Substitutions in an antibody Fv against an RNA 2',3'-cyclic phosphodiesterase

The starting design was an antibody Fv modelled against a helix and a neighbouring loop of an RNA 2',3'-cyclic phosphodiesterase from Erysipelotrichales. Every structure and binding outcome here was predicted by computation, and none came from an assay.

The target sequence: MRRVYYALTFDQEATNKIITNVNILKANALQIKPIPENSIHMTMAFLGEVEESMIDELLEIRDEISFEPFSFNLDYLDSFPDRNSRLYYLGTNQSEELYALQKSLVKKLYQHKIAFHDRQFLPHVTLSRKTVLKKEPKMLLPINCTITSLELLESIPYKETRIGIPVKKIANE

The starting design, numbered sequentially along each chain: VH: EVQLVESGGGLIQPGGSLRLSCAASGLTISSNYMSWVRQAPGKGLEWVSVLNTDGFTNYAGSVKGRFTISRDNSKNTLYLQMNSLRAEDTAVYYCARSNIHNALDVWGQGTTVTVSS VL: DIQMTQSPSSLSASVGDRVTITCRASQSIDDELNWYQQKPGKAPKLLIYAASNLQSGVPSRFSGSGSGTDFTLTISSLQPEDFATYYCQQSLYGNLQTFGPGTKVDIK

In silico complex, binder last:
């Protein structure tokens, strides 16, 4: 079983600006588990644990999805509750292109009868987990993000967090 | 105030058809994942069907092929068309909204369907 | 399909007791487990979402824990208004949800 998800990744300029905001949170936190640079992403669909035999089909689905490159902004800081702490993320105001891409992906997943975590799409970039802030700081926003590709990533343990690595075809030449 | 109100329940003979409605106020049906959940007399909760924001649907195996979930966005109303009804379909039927975490955080008060000769 | 079980099926307890209800999934559902309270003649009410997060307006005597396949709902000090049936529900896939069979809590 492999833990996989479809995601957008960011160029170095956007990644650097996202990391700057992670560092602002760190400076204002009583406790924090910051996202590593190599884990910065926007999840488009989370599949969870899948059989190894599914991997090539999931890559084919990615390759079937076509879209024009587009841009959107990360606009605001928000969080999800986690009992006595929070997950902090950057969100975006509505982007027609981003939602259209996610809808195209979901349509393909349904057509191929792929099980996935089907839930209302809330586009977000996680900055930290298990976070308790002293106060909520002013973030450096907006961040302009240019999107050219959709990725299939595998979630693997890394130190005390998880990172995403690109998935490769099983049938190697 | 967010509210869901079911209607359309009643007494029907086996093999009959019935359409349930769920009128929403304070939320937009087409912007939310919406479910039907039923409860037979003296029994537990049973998920029946879901309609997602993109119009995709799924059904419990016990109702697949007989029930159809749909919506009318202009009326802000969810529907459950129930065909080929059986005695086992006798239940209170609830509509419910999924929040962003897929928990059912808004429920109607239910409408009763009785399938009996 | 993911099968959900609950234990016990029913219990009786006194006001002030600590009550624990367990829920098990037939496969891992991560933390995608929700708890509902239902009083006789009423619609269910969300108590806990994502295994451990308290829904707004729910008293702090309710708590949830667990991940993977084993989950618990705890009422730290049972009150008379907690007489109800409690259901767990997995929502891992969102488009195929399963409820547990319920646990009835009676006040002595």
């Amino acid at each position: 079983m492999r833990r996989v998800y479809y995601a957008l990744t960011f160029d170095q300029e956007a990644t650097n600006k996202i990391i700057t905001n992670v560092n602002i949170l760190k400076a204002n936190a009583l406790q924090i588990k910051p996202i590593p640079e190599n884990s910065i992403h926007m999840t488009m669909a989370f599949l969870g644990e899948v059989e190894e035999s599914m991997i090539d089909e999931l890559l084919e689905i990615r390759d079937e999805i076509s879209f024009e490159p587009f841009s959107f902004n990360l606009d605001y800081l928000d969080s999800f509750p986690d009992r006595n702490s929070r997950l902090y993320y950057l969100g975006t105001n509505q982007s027609e292109e981003l939602y259209a891409l996610q809808k195209s992906l979901v349509k393909k997943l349904y057509q191929h009868k792929i099980a996935f975590h089907d839930r209302q799409f809330l586009p977000h970039v996680t900055l930290s987990r298990k976070t308790v802030l002293k106060k909520e700081p002013k973030m450096l926003l907006p961040i302009n993000c240019t999107i050219t590709s959709l990725e299939l990533l595998e979630s693997i343990p890394y130190k005390e967090t998880r990172i995403g690595i690109p998935v490769k075809k099983i049938a190697n030449e | 105030e967010v509210q869901l109100v079911e209607s359309g329940g009643g007494l029907i003979q086996p093999g009959g058809s019935l359409r349930l409605s769920c009128a929403a106020s304070g939320l937009t049906i087409s912007s939310n994942y919406m479910s039907w959940v039923r409860q037979a007399p003296g029994k537990g909760l049973e998920w029946v069907s879901v309609l997602n924001t993109d119009g995709f649907t799924n059904y419990a195996g016990s109702v697949k092929g007989r029930f159809t979930i749909s919506r009318d966005n202009s009326k802000n109303t969810l529907y459950l068309q129930m065909n080929s009804l059986r005695a086992e379909d006798t239940a209170v039927y609830y509509c419910a909204r999924s929040n962003i975490h897929n928990a059912l955080d808004v429920w109607g008060q239910g409408t009763t369907v009785t399938v009996s000769s | 399909d993911i099968q959900m079980t609950q234990s016990p099926s029913s219990l009786s307890a006194s006001v002030g007791d600590r009550v624990t209800i367990t829920c098990r999934a037939s496969q891992s559902i991560d933390d995608e487990l929700n708890w509902y309270q239902q009083k006789p003649g009423k619609a269910p009410k969300l108590l806990i979402y994502a295994a451990s997060n308290l829904q707004s307006g729910v008293p702090s005597r309710f708590s949830g824990s667990g991940s993977g396949t084993d989950f618990t709902l705890t009422i730290s000090s049972l009150q008379p208004e907690d007489f109800a049936t409690y259901y767990c529900q997995q929502s891992l896939y969102g488009n195929l949800q399963t409820f547990g069979p319920g646990t009835k809590v009676d006040i002595k």

Heavy-chain D54 and F56, in CDR-H2, lay along the target helix bearing K103, V106, K107 and Y110. The target loop from A115 to L122 met heavy-chain Y33, I100 and N102 together with light-chain Y93 and N95. In CDR-L1, light-chain D30 and E32 formed salt bridges with target R3 and R119, respectively. Each candidate was made from the best design so far, the incumbent, and compared with it.

The first candidate carried heavy-chain Y33H, in CDR-H1. The tyrosine had rested against target D118, R119 and Q120, hydrogen bonding to D118 and the backbone of R119. Per the model, the substitution probably lowered affinity by a large margin, and it was dropped. The candidate could not be placed reliably on the target. Histidine's smaller, more polar ring may have covered this stretch of loop poorly.

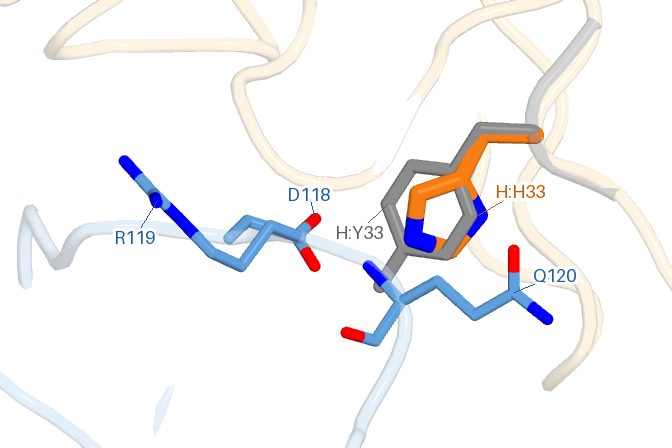
Heavy-chain Y33H, laid onto the earlier pose beside target D118, R119 and Q120, with the old side chain gray, the new one orange and target residues blue. In every panel, a dashed line is a polar contact in that particular model; the discussion ignores those that don't recur across predictions.

Next came light-chain L92R, in CDR-L3, where leucine had only grazed target H117. For this substitution, predicted binding was about steady, so the incumbent stayed. The arginine lay against target F46 and H117, and light-chain E32 gained a hydrogen bond to H117. However, the arginine also approached the positive target R3, while light-chain D30 neared the negative target E49. Repulsion may have cancelled the added contact.

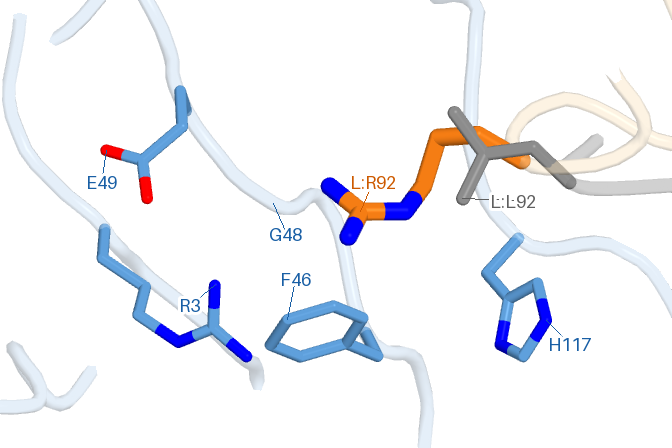
Light-chain L92R with target R3, F46, G48, E49 and H117.

Light-chain E32W replaced the glutamate that paired with target R119. Following this substitution, the target was predicted to be bound far worse than by the incumbent, and the candidate was set aside. No dependable pose emerged. The interface as it then stood may have needed the salt bridge, or may have struggled to accommodate so large a ring.

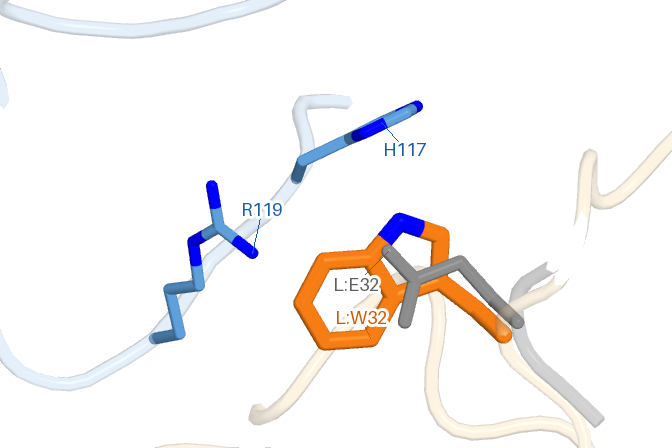
Light-chain E32W with target H117 and R119.

Heavy-chain N52H altered a CDR-H2 asparagine that lightly brushed target V106, Y110 and D118. What happened to predicted binding was that it fell steeply, so the asparagine was retained. The model gave no trustworthy placement, and such faint original contacts explained little. Possibly a rigid ring did not fit between the target's helix and loop.

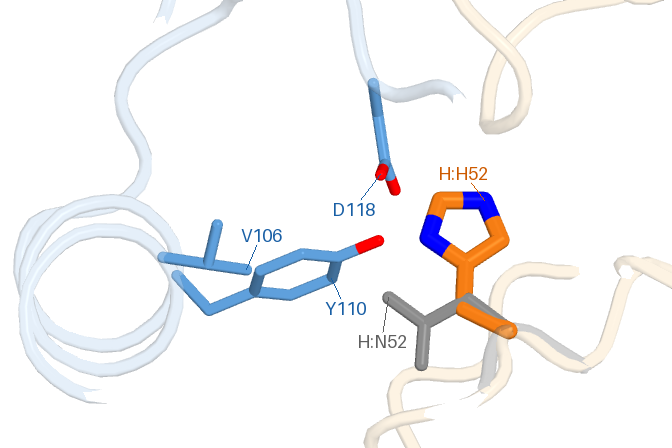
Heavy-chain N52H, laid onto the earlier pose beside target V106, Y110 and D118.

In CDR-H3, heavy-chain N102E replaced an asparagine that hydrogen bonded to the backbone of target D118 and leaned on R119. As I read the prediction, this was a large loss for binding, and it was not kept. The candidate's position on the target was uncertain. Asparagine can donate a hydrogen bond to a backbone carbonyl, whereas charged glutamate cannot, and the new charge may also have been unwelcome near target D118.

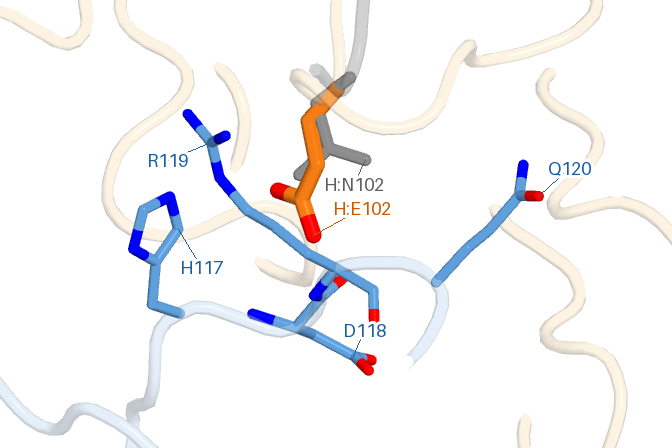
Heavy-chain N102E with target H117, D118, R119 and Q120.

Light-chain L92V shortened the leucine at the edge of target H117. With this substitution engineered in, the target was expected to find the Fv an essentially unchanged partner, and the incumbent held. Valine touched H117 and hydrogen bonded to it through its own backbone. Since arginine had been neutral too, this side chain seemed to contribute little.

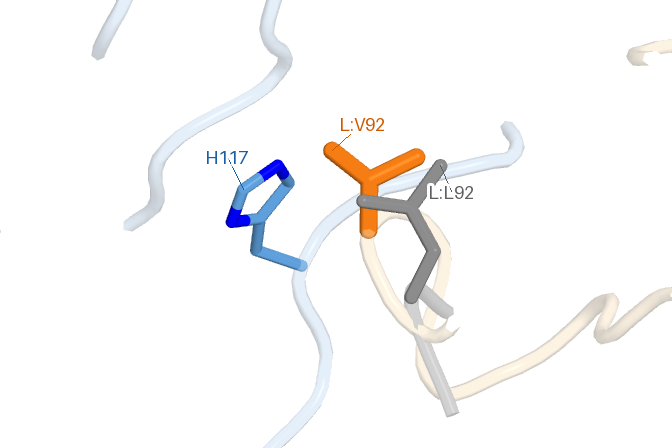
Light-chain L92V with target H117.

Heavy-chain D54Y replaced the CDR-H2 aspartate that rested on target K103. Per the model, it probably boosted affinity greatly, and the candidate became the incumbent. The tyrosine kept the K103 contact, reached target V106 and hydrogen bonded to target Q102. An aromatic ring can cover valine and the hydrocarbon stem of lysine, which may have helped. So might removing a charge that had formed no salt bridge, since carboxylates are costly to pull out of water.

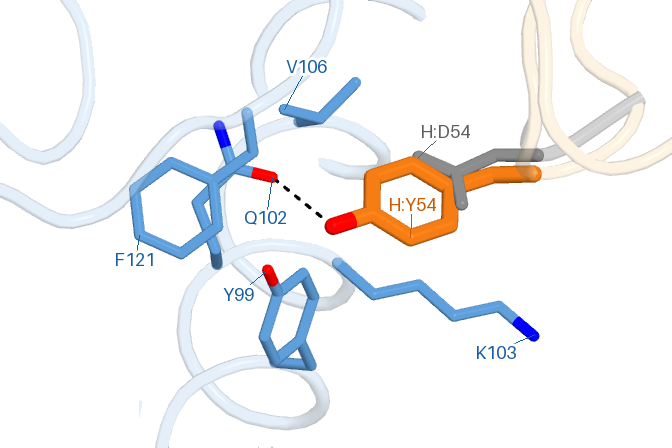
Heavy-chain D54Y with target Y99, Q102, K103, V106 and F121.

Heavy-chain Y54N then exchanged that tyrosine, with its contacts to target Q102, K103 and V106, for a small amide. For this candidate, computed binding was roughly level, and tyrosine remained. Asparagine touched only K103, but hydrogen bonds appeared from heavy-chain N52 to target D118 and from light-chain S52 to target R83. These may have compensated. The result also suggested that shedding aspartate's charge had been part of the earlier gain.

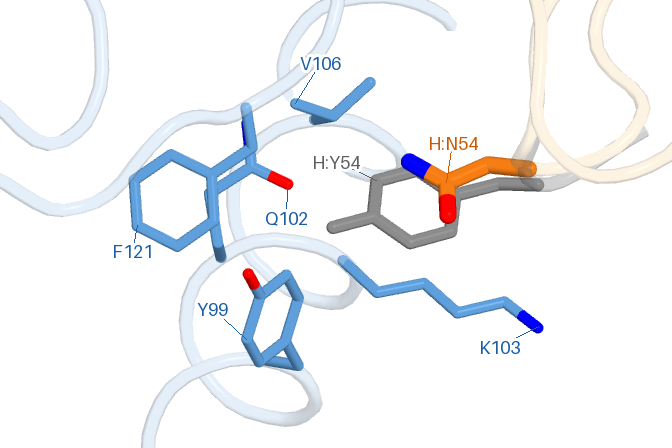
Heavy-chain Y54N with target Y99, Q102, K103, V106 and F121.

Light-chain E32W was tried again, now alongside heavy-chain Y54, and again removed the salt bridge to target R119. Following the substitution, the target was predicted to be bound about as well as by the incumbent, which stayed. Tryptophan lay against R119, a pairing that suits an aromatic face and arginine's flat, charged head. Perhaps the improved helix contact now held the Fv in place without the salt bridge. The same substitution could evidently fare very differently in different backgrounds.

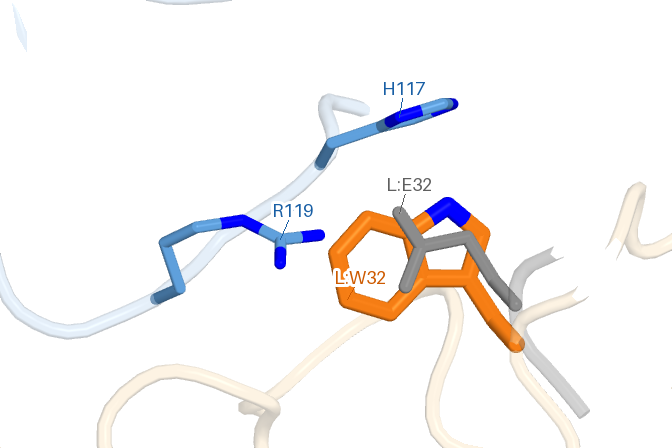
Light-chain E32W, in the design carrying heavy-chain Y54, with target H117 and R119.

Light-chain G94R added a side chain in CDR-L3, where glycine had scarcely met target D118. Predicted binding stayed more or less put, and the substitution was not adopted. The arginine contacted target I114 and A115 and made a backbone-to-backbone hydrogen bond with target F116, while light-chain Y93 lost touch with target H117. The loop appears to have traded contacts without net benefit.

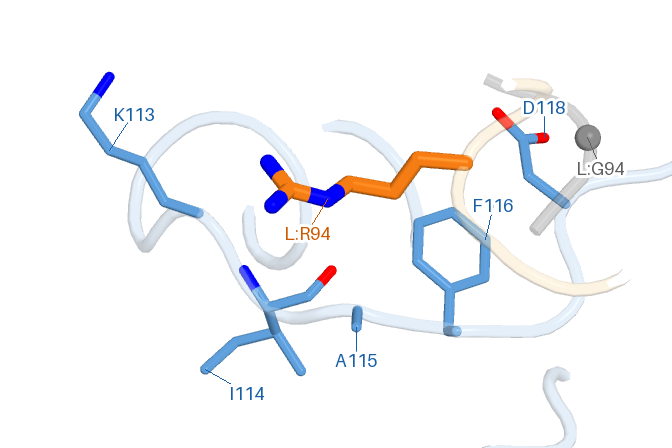
Light-chain G94R, with the old binder laid onto the new pose beside target K113, I114, A115, F116 and D118.

Light-chain Y93V removed the neighbouring ring, which had lain across target A115, F116 and H117. The way I read the model, this was a non-event for binding, and the incumbent was unchanged. Valine only skimmed target F116 and D118. That so much contact could go without a clear cost suggested that the ring supplied little of the predicted affinity.

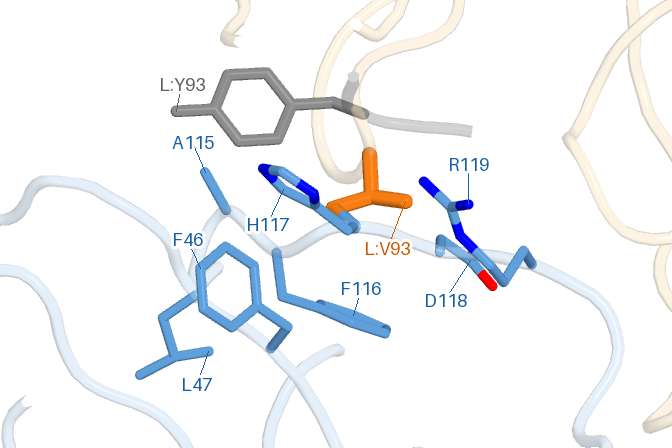
Light-chain Y93V with target F46, L47 and A115 through R119.

Light-chain D30W replaced the CDR-L1 aspartate that formed a salt bridge with target R3. With it built in, the target was expected to find the Fv a tighter partner, and this candidate became the incumbent. Tryptophan spread over target R3, F46, G48 and H117. Glycine leaves room for a broad ring, and the other residues offer flat surfaces to lie against. Covering this patch was probably worth more than a salt bridge close to the acidic target E49.

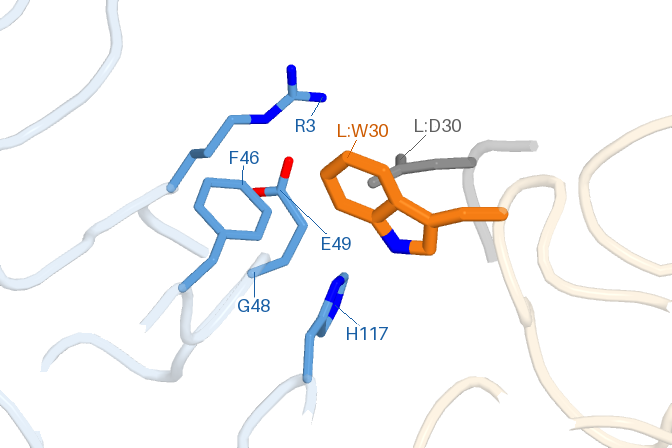
Light-chain D30W with target R3, F46, G48, E49 and H117.

Heavy-chain Y33F removed just the hydroxyl from the tyrosine that lay on target D118, R119 and Q120 and hydrogen bonded to D118 and the R119 backbone. Per the model, this probably raised affinity, and it was carried forward. Phenylalanine kept the ring contacts without those hydrogen bonds. Elsewhere, heavy-chain Y54 reached target Y110, light-chain N53 met target P81, and the backbone of light-chain L92 hydrogen bonded to target R119. The Fv may have settled more closely without the hydroxyl. Taken with the histidine result, this pointed to the hydrophobic ring as the useful feature.

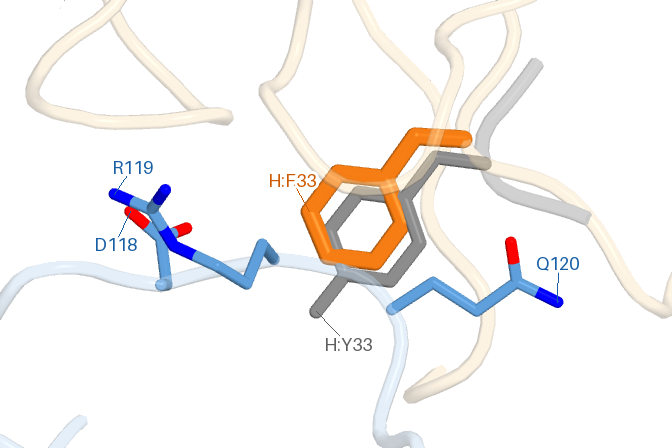
Heavy-chain Y33F with target D118, R119 and Q120.

Light-chain L92Y replaced a leucine that by now touched target H117 and bonded through its backbone to target R119. For this substitution, predicted binding was lower, so leucine stayed. Tyrosine contacted target F46 and H117, and light-chain E32 also met H117, but light-chain W30 and Y93 both lost contact with that histidine. The new ring probably competed with W30 for the same patch, a conflict absent when arginine and valine were tried.

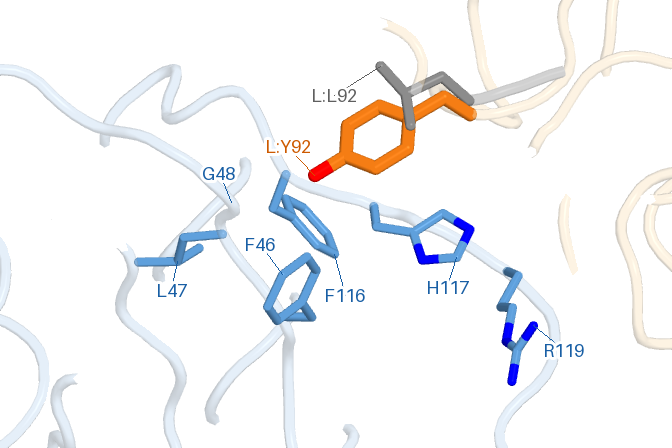
Light-chain L92Y with target F46, L47, G48, F116, H117 and R119.

Heavy-chain Y54S cut back the tyrosine that now spanned target Q102, K103, V106 and Y110 and hydrogen bonded to Q102. Following this substitution, the target was predicted to be bound far worse than by the incumbent, which was retained. Serine touched only K103, and the pose shifted. Heavy-chain N52 switched its hydrogen bond from target Y110 to D118, heavy-chain F56 gained contact with target K103 and V106, and heavy-chain I100 left target Q120 and L122. Serine may have been too small to hold the helix in position, although asparagine had sufficed in an earlier background, so size alone was an uncertain explanation.

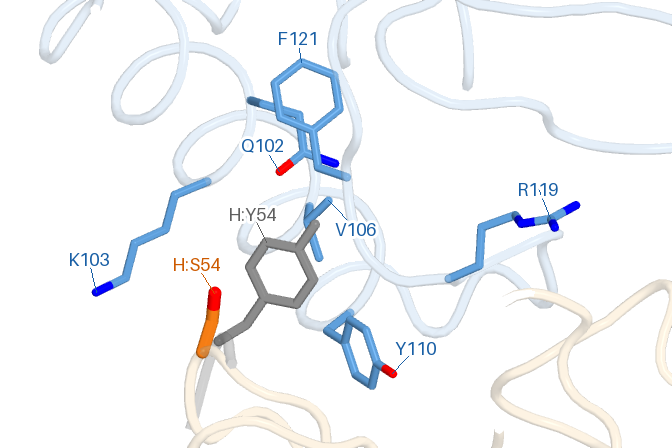
Heavy-chain Y54S with target Q102, K103, V106, Y110, R119 and F121.

The best design overall combined heavy-chain Y33F and D54Y with light-chain D30W. It was predicted to bind far better than the start, with a confidently modelled interface.

Its sequence: VH: EVQLVESGGGLIQPGGSLRLSCAASGLTISSNFMSWVRQAPGKGLEWVSVLNTYGFTNYAGSVKGRFTISRDNSKNTLYLQMNSLRAEDTAVYYCARSNIHNALDVWGQGTTVTVSS VL: DIQMTQSPSSLSASVGDRVTITCRASQSIWDELNWYQQKPGKAPKLLIYAASNLQSGVPSRFSGSGSGTDFTLTISSLQPEDFATYYCQQSLYGNLQTFGPGTKVDIK

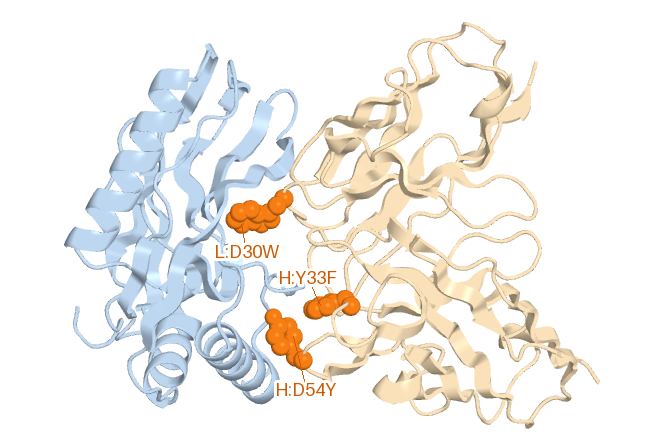
The whole final complex, with the target pale blue, the binder pale orange and side chains that differ from the start as orange spheres.

The predictions favor aromatic side chains on three parts of this target. On the helix from Q102 to Y110, they favor tyrosine at heavy-chain 54, where aspartate and serine fared much worse and asparagine matched it in one background. Against the target loop from D118 to Q120, they favor phenylalanine at heavy-chain 33 over tyrosine, and disfavor histidine. On the target patch of R3, F46, G48 and H117, they favor tryptophan at light-chain 30, even at the price of a salt bridge.

Around those rings, the predictions favor keeping small, neutral asparagines at heavy-chain 52 and 102, which hydrogen bonded to target Y110 and the D118 backbone, and avoiding histidine at the former and glutamate at the latter. Glutamate at light-chain 32 remains the safer partner for target R119, since tryptophan was at best neutral. Light-chain 92 to 94 tolerated several substitutions without gain, but a bulky ring at light-chain 92 is best avoided once light-chain W30 occupies the adjacent patch.